# Fitting a nanobody to a DUF3846 domain-containing protein

How does a small binder hold on to a surface that is partly oily and partly polar? That was the problem posed by our target, a DUF3846 domain-containing protein. Its site placed tryptophans, leucine and prolines beside glutamates, side-chain amides and loop backbone, and any polar group that a binder covered would give up its hydrogen bonds to water.

The target sequence was: MDSWTNGAEGPLKTSAPRKQRGATMADRVSVSISIGGRLPAELLDELVEKANAQNLSTEWDGEPFTTTDLPDGEPLVLQGHEIANGKIDEIEDFCCTNDLPFWRWSGGAPGSFPAEIVLWKGEGERRAFTADENGQPVLTSDEAKEITSLDDLREHFATGAYLPPPFMIVPPTTG

The starting nanobody was: QVQLQESGGGLVQPGGSLRLSCAASGTIGLGYLVGWYRQAPGKERELVASITSADLTRYAESVEGRFTISRDNVKNTLYLQMNSLKPEDTAMYYCRDLFHDSWGQGTQVTVSS

Co-folded model of the target and the binder:
Amino acid sequence: MDSWTNGAEGPLKTSAPRKQRGATMADRVSVSISIGGRLPAELLDELVEKANAQNLSTEWDGEPFTTTDLPDGEPLVLQGHEIANGKIDEIEDFCCTNDLPFWRWSGGAPGSFPAEIVLWKGEGERRAFTADENGQPVLTSDEAKEITSLDDLREHFATGAYLPPPFMIVPPTTG
Amino acid sequence: QVQLQESGGGLVQPGGSLRLSCAASGTIGLGYLVGWYRQAPGKERELVASITSADLTRYAESVEGRFTISRDNVKNTLYLQMNSLKPEDTAMYYCRDLFHDSWGQGTQVTVSS
Repeated sequence: MDSWTNGAEGPLKTSAPRKQRGATMADRVSVSISIGGRLPAELLDELVEKANAQNLSTEWDGEPFTTTDLPDGEPLVLQGHEIANGKIDEIEDFCCTNDLPFWRWSGGAPGSFPAEIVLWKGEGERRAFTADENGQPVLTSDEAKEITSLDDLREHFATGAYLPPPFMIVPPTTG
Repeated sequence: QVQLQESGGGLVQPGGSLRLSCAASGTIGLGYLVGWYRQAPGKERELVASITSADLTRYAESVEGRFTISRDNVKNTLYLQMNSLKPEDTAMYYCRDLFHDSWGQGTQVTVSS
């Protein structure tokens, strides 16, 4: 299966009012999440379970995520196709609960919702941005009204293109 | 999937410079996060540098101050300027788009007198 969706298979069909796309009532889109920070080793199995429950893996169309797929010096990137409404709330909530910064992108569904970035830097509130299909933040017209300088503009794009710190497992200390 | 093609590798003397380029396919551009990796003989592949769509960069300690990553979002091309090259920089260099999960074929850099 290709890693991208052809727009010609869009949701709109002829006059049948009860026709629904796919097997559910949800638009299904691609999702990518980059996770950083320090995760206690005892919580790794929970992360693996949640990722697999949401059909995320370290490759588009890849094998289920396992501990052999952990990055070295980089964020942990988990990706999946056909995610209902682009929502992976259980992973994002897990990250916030365990102080793991993240950057998540979800693809748009024409006529329903745009591509979106949601990020959390490890403190404060999550931030959301409209995005393109390459994971780049965009500036909407309403957001442009708040831009008063080149620095404001640079900050908008720098925030939306947030790069989480490397992901690492905190091993047990020797006793 | 994005298709990536590296160029610019070659043989250079210690202290020399090279500029690597990586061109993405014309219909799918570079993703949010892209980078250069290298693999020396007998070593594991390692991150050299990465850059976001907003030019936020990260460098391996071994190359910081000598290498500069950059990207051109209009041309969908990723660059690596390598200065003050050392024999230990000898490796196959790969372009990677982490967002699209794609690798280039690699370009050889050899630093030898």

Numbering ran sequentially along each chain, with no antibody scheme. All structures and binding effects here were computed, not measured, and reflect how a structure prediction model judged the interface. In each round, a script made substitutions in the best nanobody so far, the incumbent.

## Round 1: L to H at position 30

Changing L to H at position 30, in CDR1, was predicted to impair binding severely. The leucine's backbone had hydrogen-bonded to the target's Q136. With histidine, the model could not place the binder reliably, leaving no contacts to explain the loss.

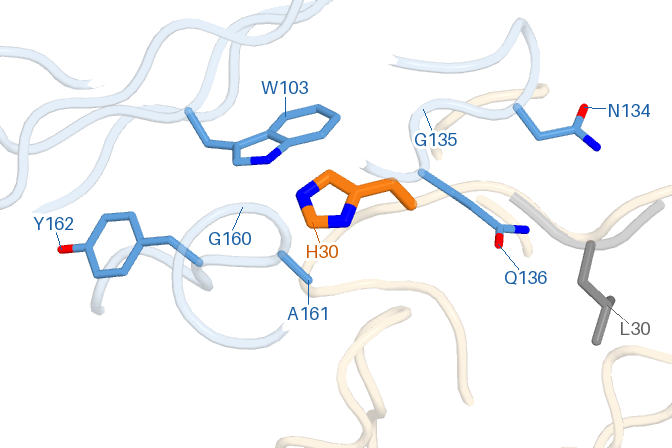
L to H at position 30, overlaid on the earlier pose near target N134 and Q136, with the old side chain gray, the new one orange and target residues blue. Throughout, dashed lines are the polar contacts of just the one model drawn; the text counts only contacts that most of the models share.

## Round 2: S to T at position 53, L to S at position 56

Two CDR2 substitutions, S to T at position 53 and L to S at position 56, gave a better predicted binder and a new incumbent. Serine had rested against the target's Q136; threonine did so too and added a hydrogen bond, perhaps because its methyl group oriented the hydroxyl. L56 had only grazed target A158, A161 and Y162, and S56 made no lasting contact. Neither change was isolated, so the credit belonged to the pair.

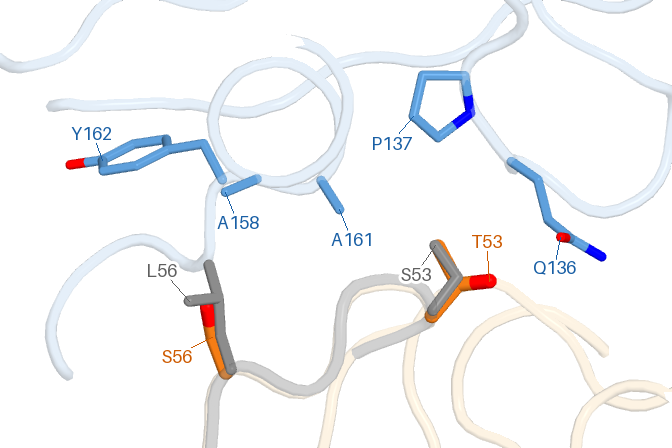
S to T at position 53 and L to S at position 56, with target Q136, A158, A161 and Y162.

## Round 3: L to Y at position 33

With L changed to Y at position 33, in CDR1, the design was predicted to bind worse. Both side chains lay against the target's L163, but the binder's Y32 lost its packing with target Y162. The larger ring may have disturbed its neighbour.

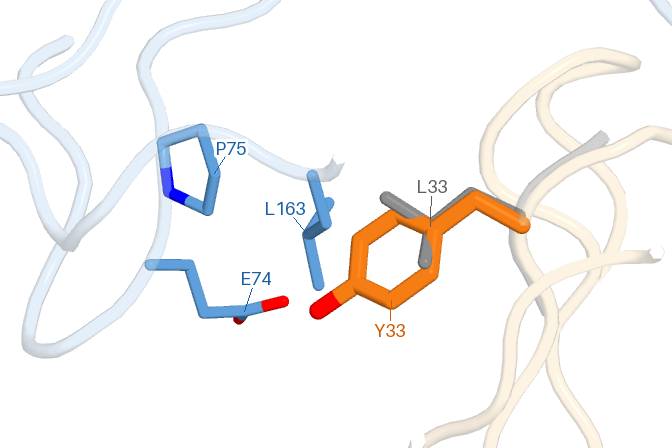
L to Y at position 33, with target E74, P75 and L163.

## Round 4: T to K at position 52, F to Y at position 99

Combining T to K at position 52 with F to Y at position 99 proved far inferior by the score. In CDR2, T52 had touched the target's L163. In CDR3, F99 had nestled against target W103, W105, N134 and G135, its backbone bonding to W60 and Q79. Both substitutions brought polar groups to hydrophobic contacts, but with no trustworthy pose, the blame could not be divided.

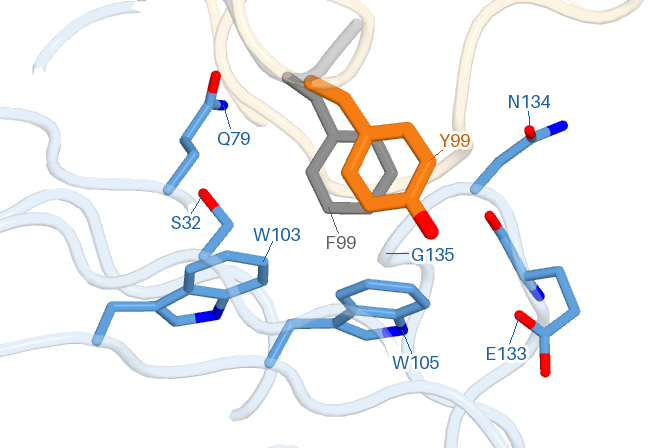
F to Y at position 99, overlaid on the earlier pose beside target W103, W105, N134 and G135.

## Round 5: R to Y at position 58

Going from R to Y at position 58, in CDR2, made a much poorer predicted binder. Arginine had lain along the target's L163 and P166 and hydrogen-bonded to the backbone of P164. Tyrosine merely brushed L163 and P166, while binder Y32 lost its packing with target Y162 and binder T53 its bond to Q136. A rigid ring apparently could not imitate arginine's flexible reach.

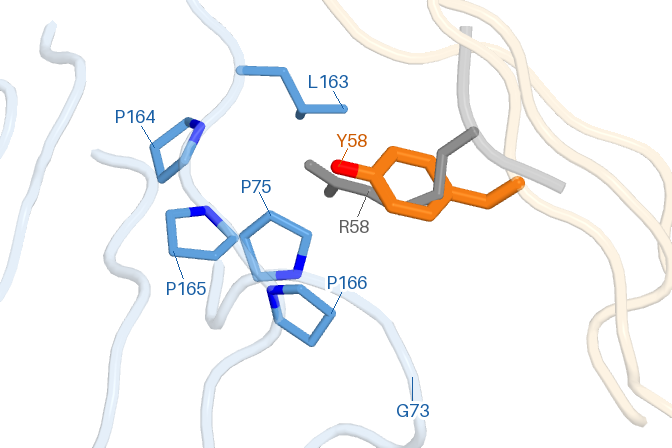
R to Y at position 58, with target L163, P164, P165 and P166.

## Round 6: F to Y at position 99

On its own, F to Y at position 99 was predicted to impair binding heavily. The backbone bonds survived, and the new hydroxyl reached the backbone of target E133 and G135. But the ring lost contact with target W103, and binder T53 lost its bond to Q136. The added hydrogen bonds seemingly did not repay the lost aromatic packing.

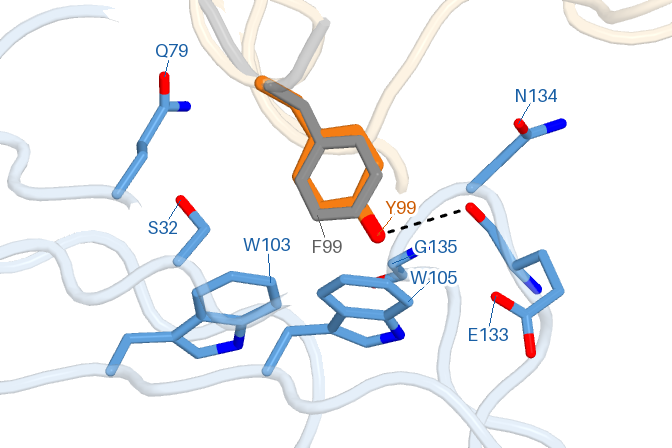
F to Y at position 99, with target W103, W105, E133 and G135.

## Round 7: T to Y at position 52, H to N at position 100

The pair T to Y at position 52 and H to N at position 100 was predicted to bind far worse. T52 had sat against the target's L163, and H100, in CDR3, had hydrogen-bonded to target N134. Crowding or a lost bond could have been responsible, but no dependable pose emerged to tell us.

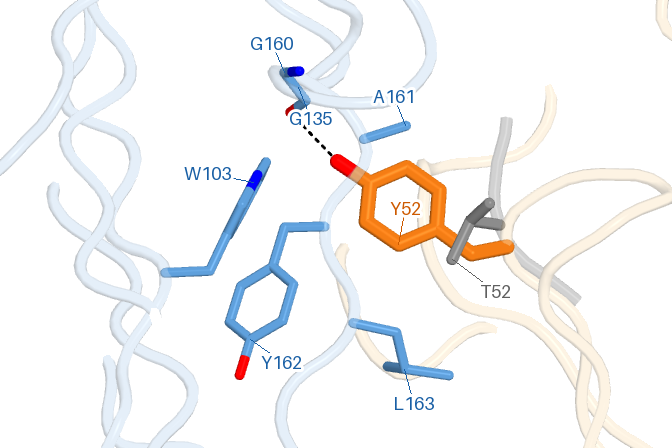
T to Y at position 52, with target A161, Y162 and L163.

## Round 8: L to S at position 30

Predicted binding suffered badly from L to S at position 30. In this incumbent, leucine only skimmed the target's N134 and Q136. Serine met Q136 and made a backbone bond to N134, but the whole pose shifted. Binder T27, Y32 and L33 found new contacts, while Y32 surrendered its backbone bond to target N134 and its packing with G135 and A161. Since histidine had also fared badly, leucine perhaps helped to shape CDR1.

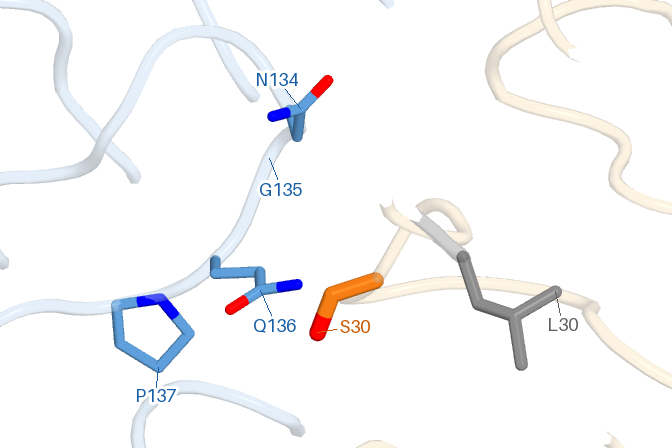
L to S at position 30, with the old binder overlaid on the new pose near target N134 and Q136.

## Round 9: L to S at position 98

Changing L to S at position 98, in CDR3, left predicted binding about the same, and the incumbent stayed. Both residues bonded to the target's Q79 through their backbone, an interaction that needed no particular side chain.

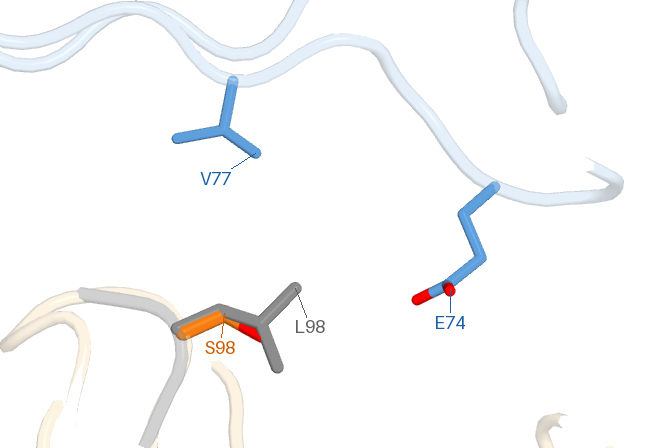
L to S at position 98, with target E74 and V77.

## Round 10: Y to F at position 32, D to S at position 101

Together, Y to F at position 32 and D to S at position 101 were inferior by the score. In CDR1, phenylalanine kept tyrosine's contacts with target W103, N134, G135 and A161, but lost both the packing with Y162 and the hydrogen bond to its backbone. In CDR3, serine kept aspartate's contacts with target E59 and W60 while removing a negative charge near E59. The two effects may have been opposed.

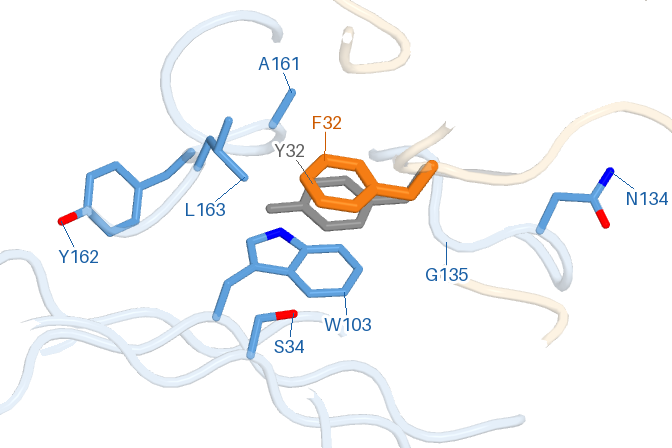
Y to F at position 32, with target W103, G135, A161 and Y162.

## Round 11: G to Y at position 31

A much poorer predicted binder came from G to Y at position 31, in CDR1. Like glycine, tyrosine scarcely reached the target's N134. Elsewhere, binder A54 gained contact with target A158, but framework L47 lost target E74 and binder T53 lost its bond to Q136. The loop may have needed glycine's backbone freedom.

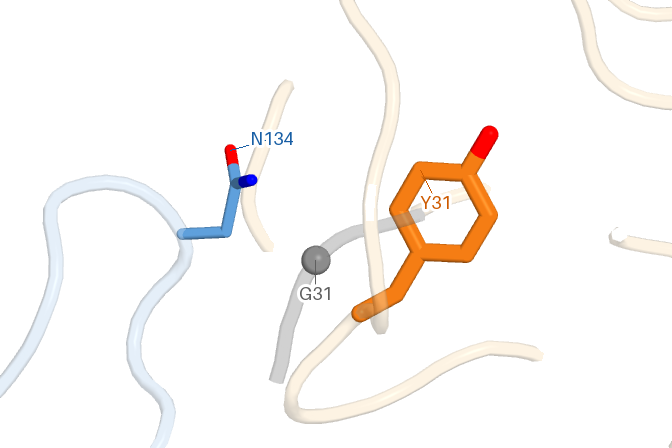
G to Y at position 31, with target N134.

## Round 12: L to I at position 98

Switching L to I at position 98 was predicted to improve binding, and this design became the incumbent. Yet the backbone bond to target Q79 disappeared, and isoleucine made only glancing contact with E74, V77 and Q79. The contacts did not explain the gain; possibly the branched side chain steadied CDR3.

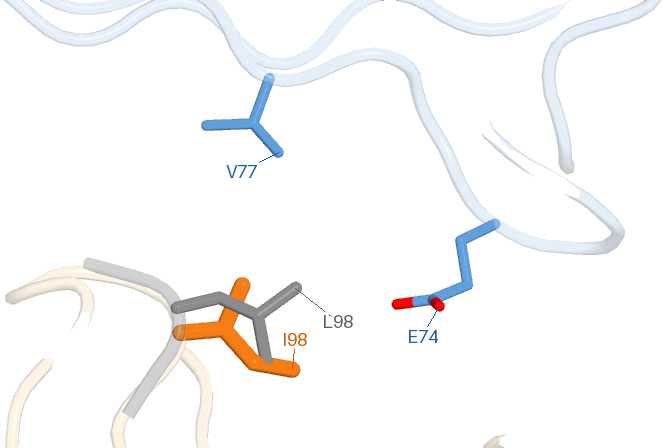
L to I at position 98, with target E74 and V77.

## Round 13: L to Y at position 33

In the new incumbent, L to Y at position 33 was again predicted to bind worse. Tyrosine lay against the target's L163 just as leucine had, and this time no other contact was lost, so the cause remained unclear.

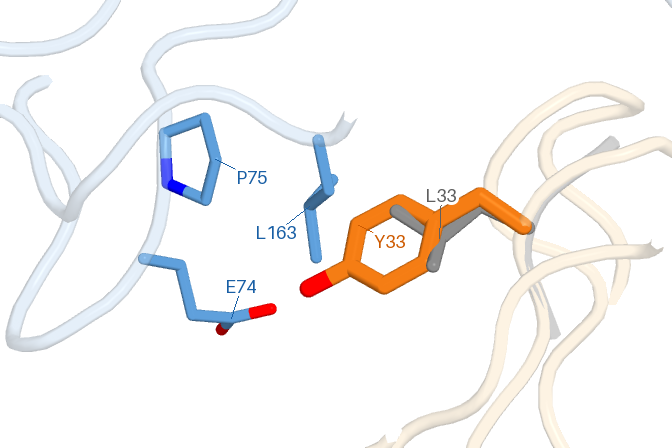
L to Y at position 33, beside target E74, P75 and L163.

## Round 14: T to S at position 52, F to I at position 99

Pairing T to S at position 52 with F to I at position 99 was far inferior by the score. Threonine lost a methyl group beside the target's L163, and the ring against target W103 and W105 was gone. Both changes plausibly weakened packing, but the model found no convincing arrangement to examine.

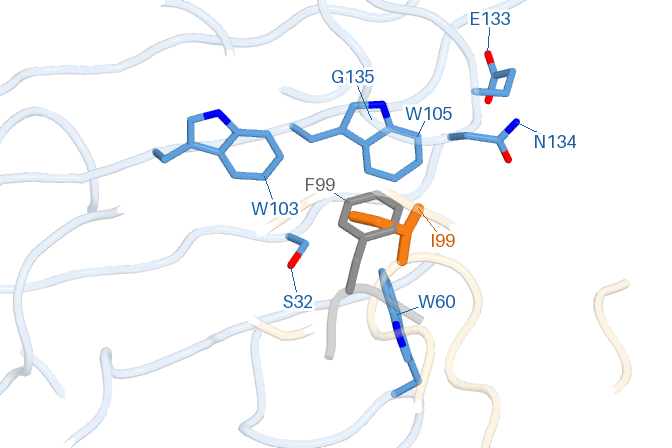
F to I at position 99, with target W60, W103 and W105.

## Round 15: G to P at position 29

G to P at position 29, in CDR1, made no appreciable difference to predicted binding and was not kept. Proline pressed against the target's N134, which glycine had hardly reached, while binder T53 lost its bond to Q136. Gain and loss may have cancelled.

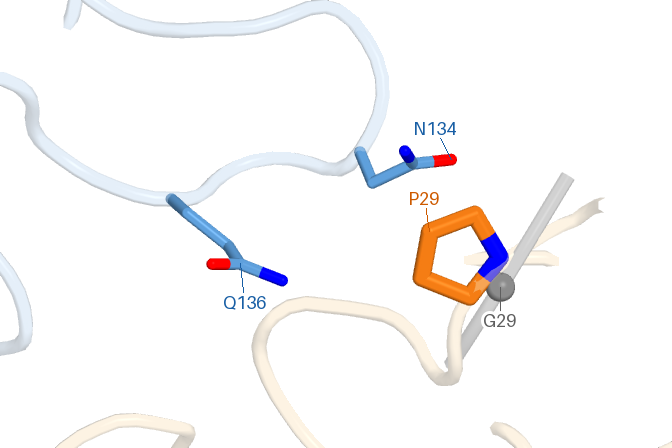
G to P at position 29, with target N134 and Q136.

## Round 16: Y to F at position 32

By itself, Y to F at position 32 was predicted to impair binding sharply. The ring still met target W103, G135 and A161, and the backbone bond to N134 held, but both interactions with Y162 vanished. The only chemical difference was a hydroxyl, which presumably anchored the ring to that loop's backbone.

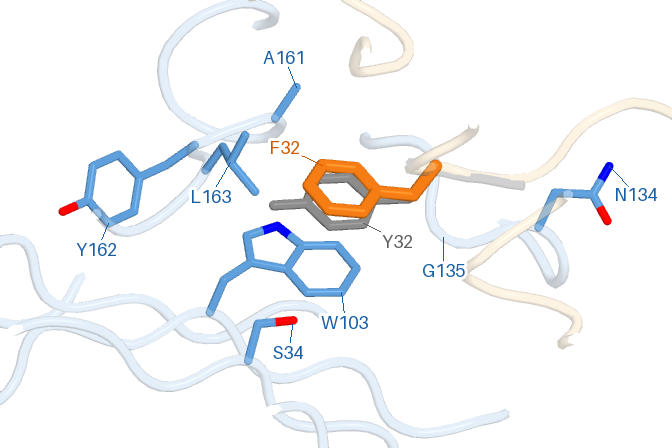
Y to F at position 32, with target W103, N134, A161 and Y162.

## Round 17: Y to R at position 32, R to W at position 58

The design with Y to R at position 32 and R to W at position 58 was predicted to bind much worse. R32 preserved tyrosine's hydrogen bonds and added one to target S34, but stopped packing with A161 and Y162. W58 abandoned target L163 and P164 and only grazed G73. Binder T53 also lost its bond to target Q136, and binder F99 its bond to Q79. With losses at both positions, neither could be singled out.

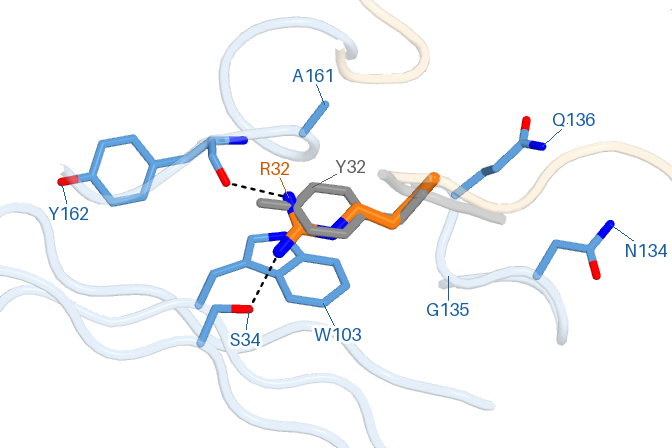
Y to R at position 32, with target S34, W103, A161 and Y162.

## Round 18: D to S at position 101

Alone, D to S at position 101 was superior by the score and was carried forward. Aspartate had held a negative charge against the target's E59. Serine kept that contact, added packing with W60, and hydrogen-bonded to Q79 and the W60 backbone. Relief of repulsion was the likely reason, which suggested that the loss in round 10 had come from position 32.

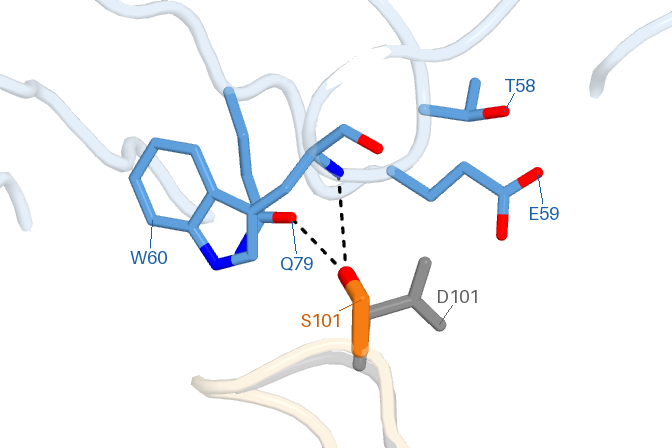
D to S at position 101, with target E59, W60 and Q79.

## What this target wants from a binder

The round 18 design was the best overall, a far better predicted binder than the start, with a confidently modelled interface. It carried T53, S56, I98 and S101.

Its sequence was: QVQLQESGGGLVQPGGSLRLSCAASGTIGLGYLVGWYRQAPGKERELVASITTADSTRYAESVEGRFTISRDNVKNTLYLQMNSLKPEDTAMYYCRDIFHSSWGQGTQVTVSS

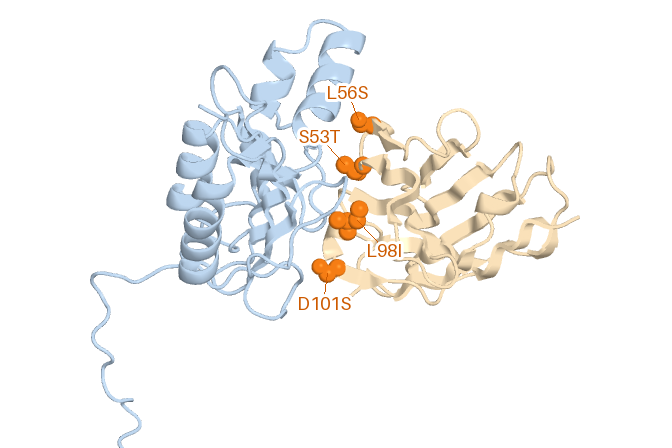
The final complex, with the target pale blue, the binder pale orange and side chains that differ from the start as orange spheres.

The predictions favored two distinct aromatic anchors on the binder: tyrosine at 32, with its hydroxyl bonded to the backbone of target Y162, and phenylalanine at 99, against target W103 and W105. Around target L163, they favored leucine at 33 and arginine at 58, whose reach extended to the P164 backbone. Binder T52 sat there too, though it was never varied alone.

At the polar edges, the preferred design set T53 against target Q136, H100 against N134, and a small, neutral serine at 101 beside E59. Framework Y37 and L47, both untested, met target E74. Isoleucine at 98, leucine at 30 and glycine at 31 were favored despite little direct contact, perhaps for loop shape.

The predictions argued against a negative charge beside target E59, against tyrosine at binder positions 31, 33, 58 or 99, and against trading an anchor's packing for extra hydrogen bonds.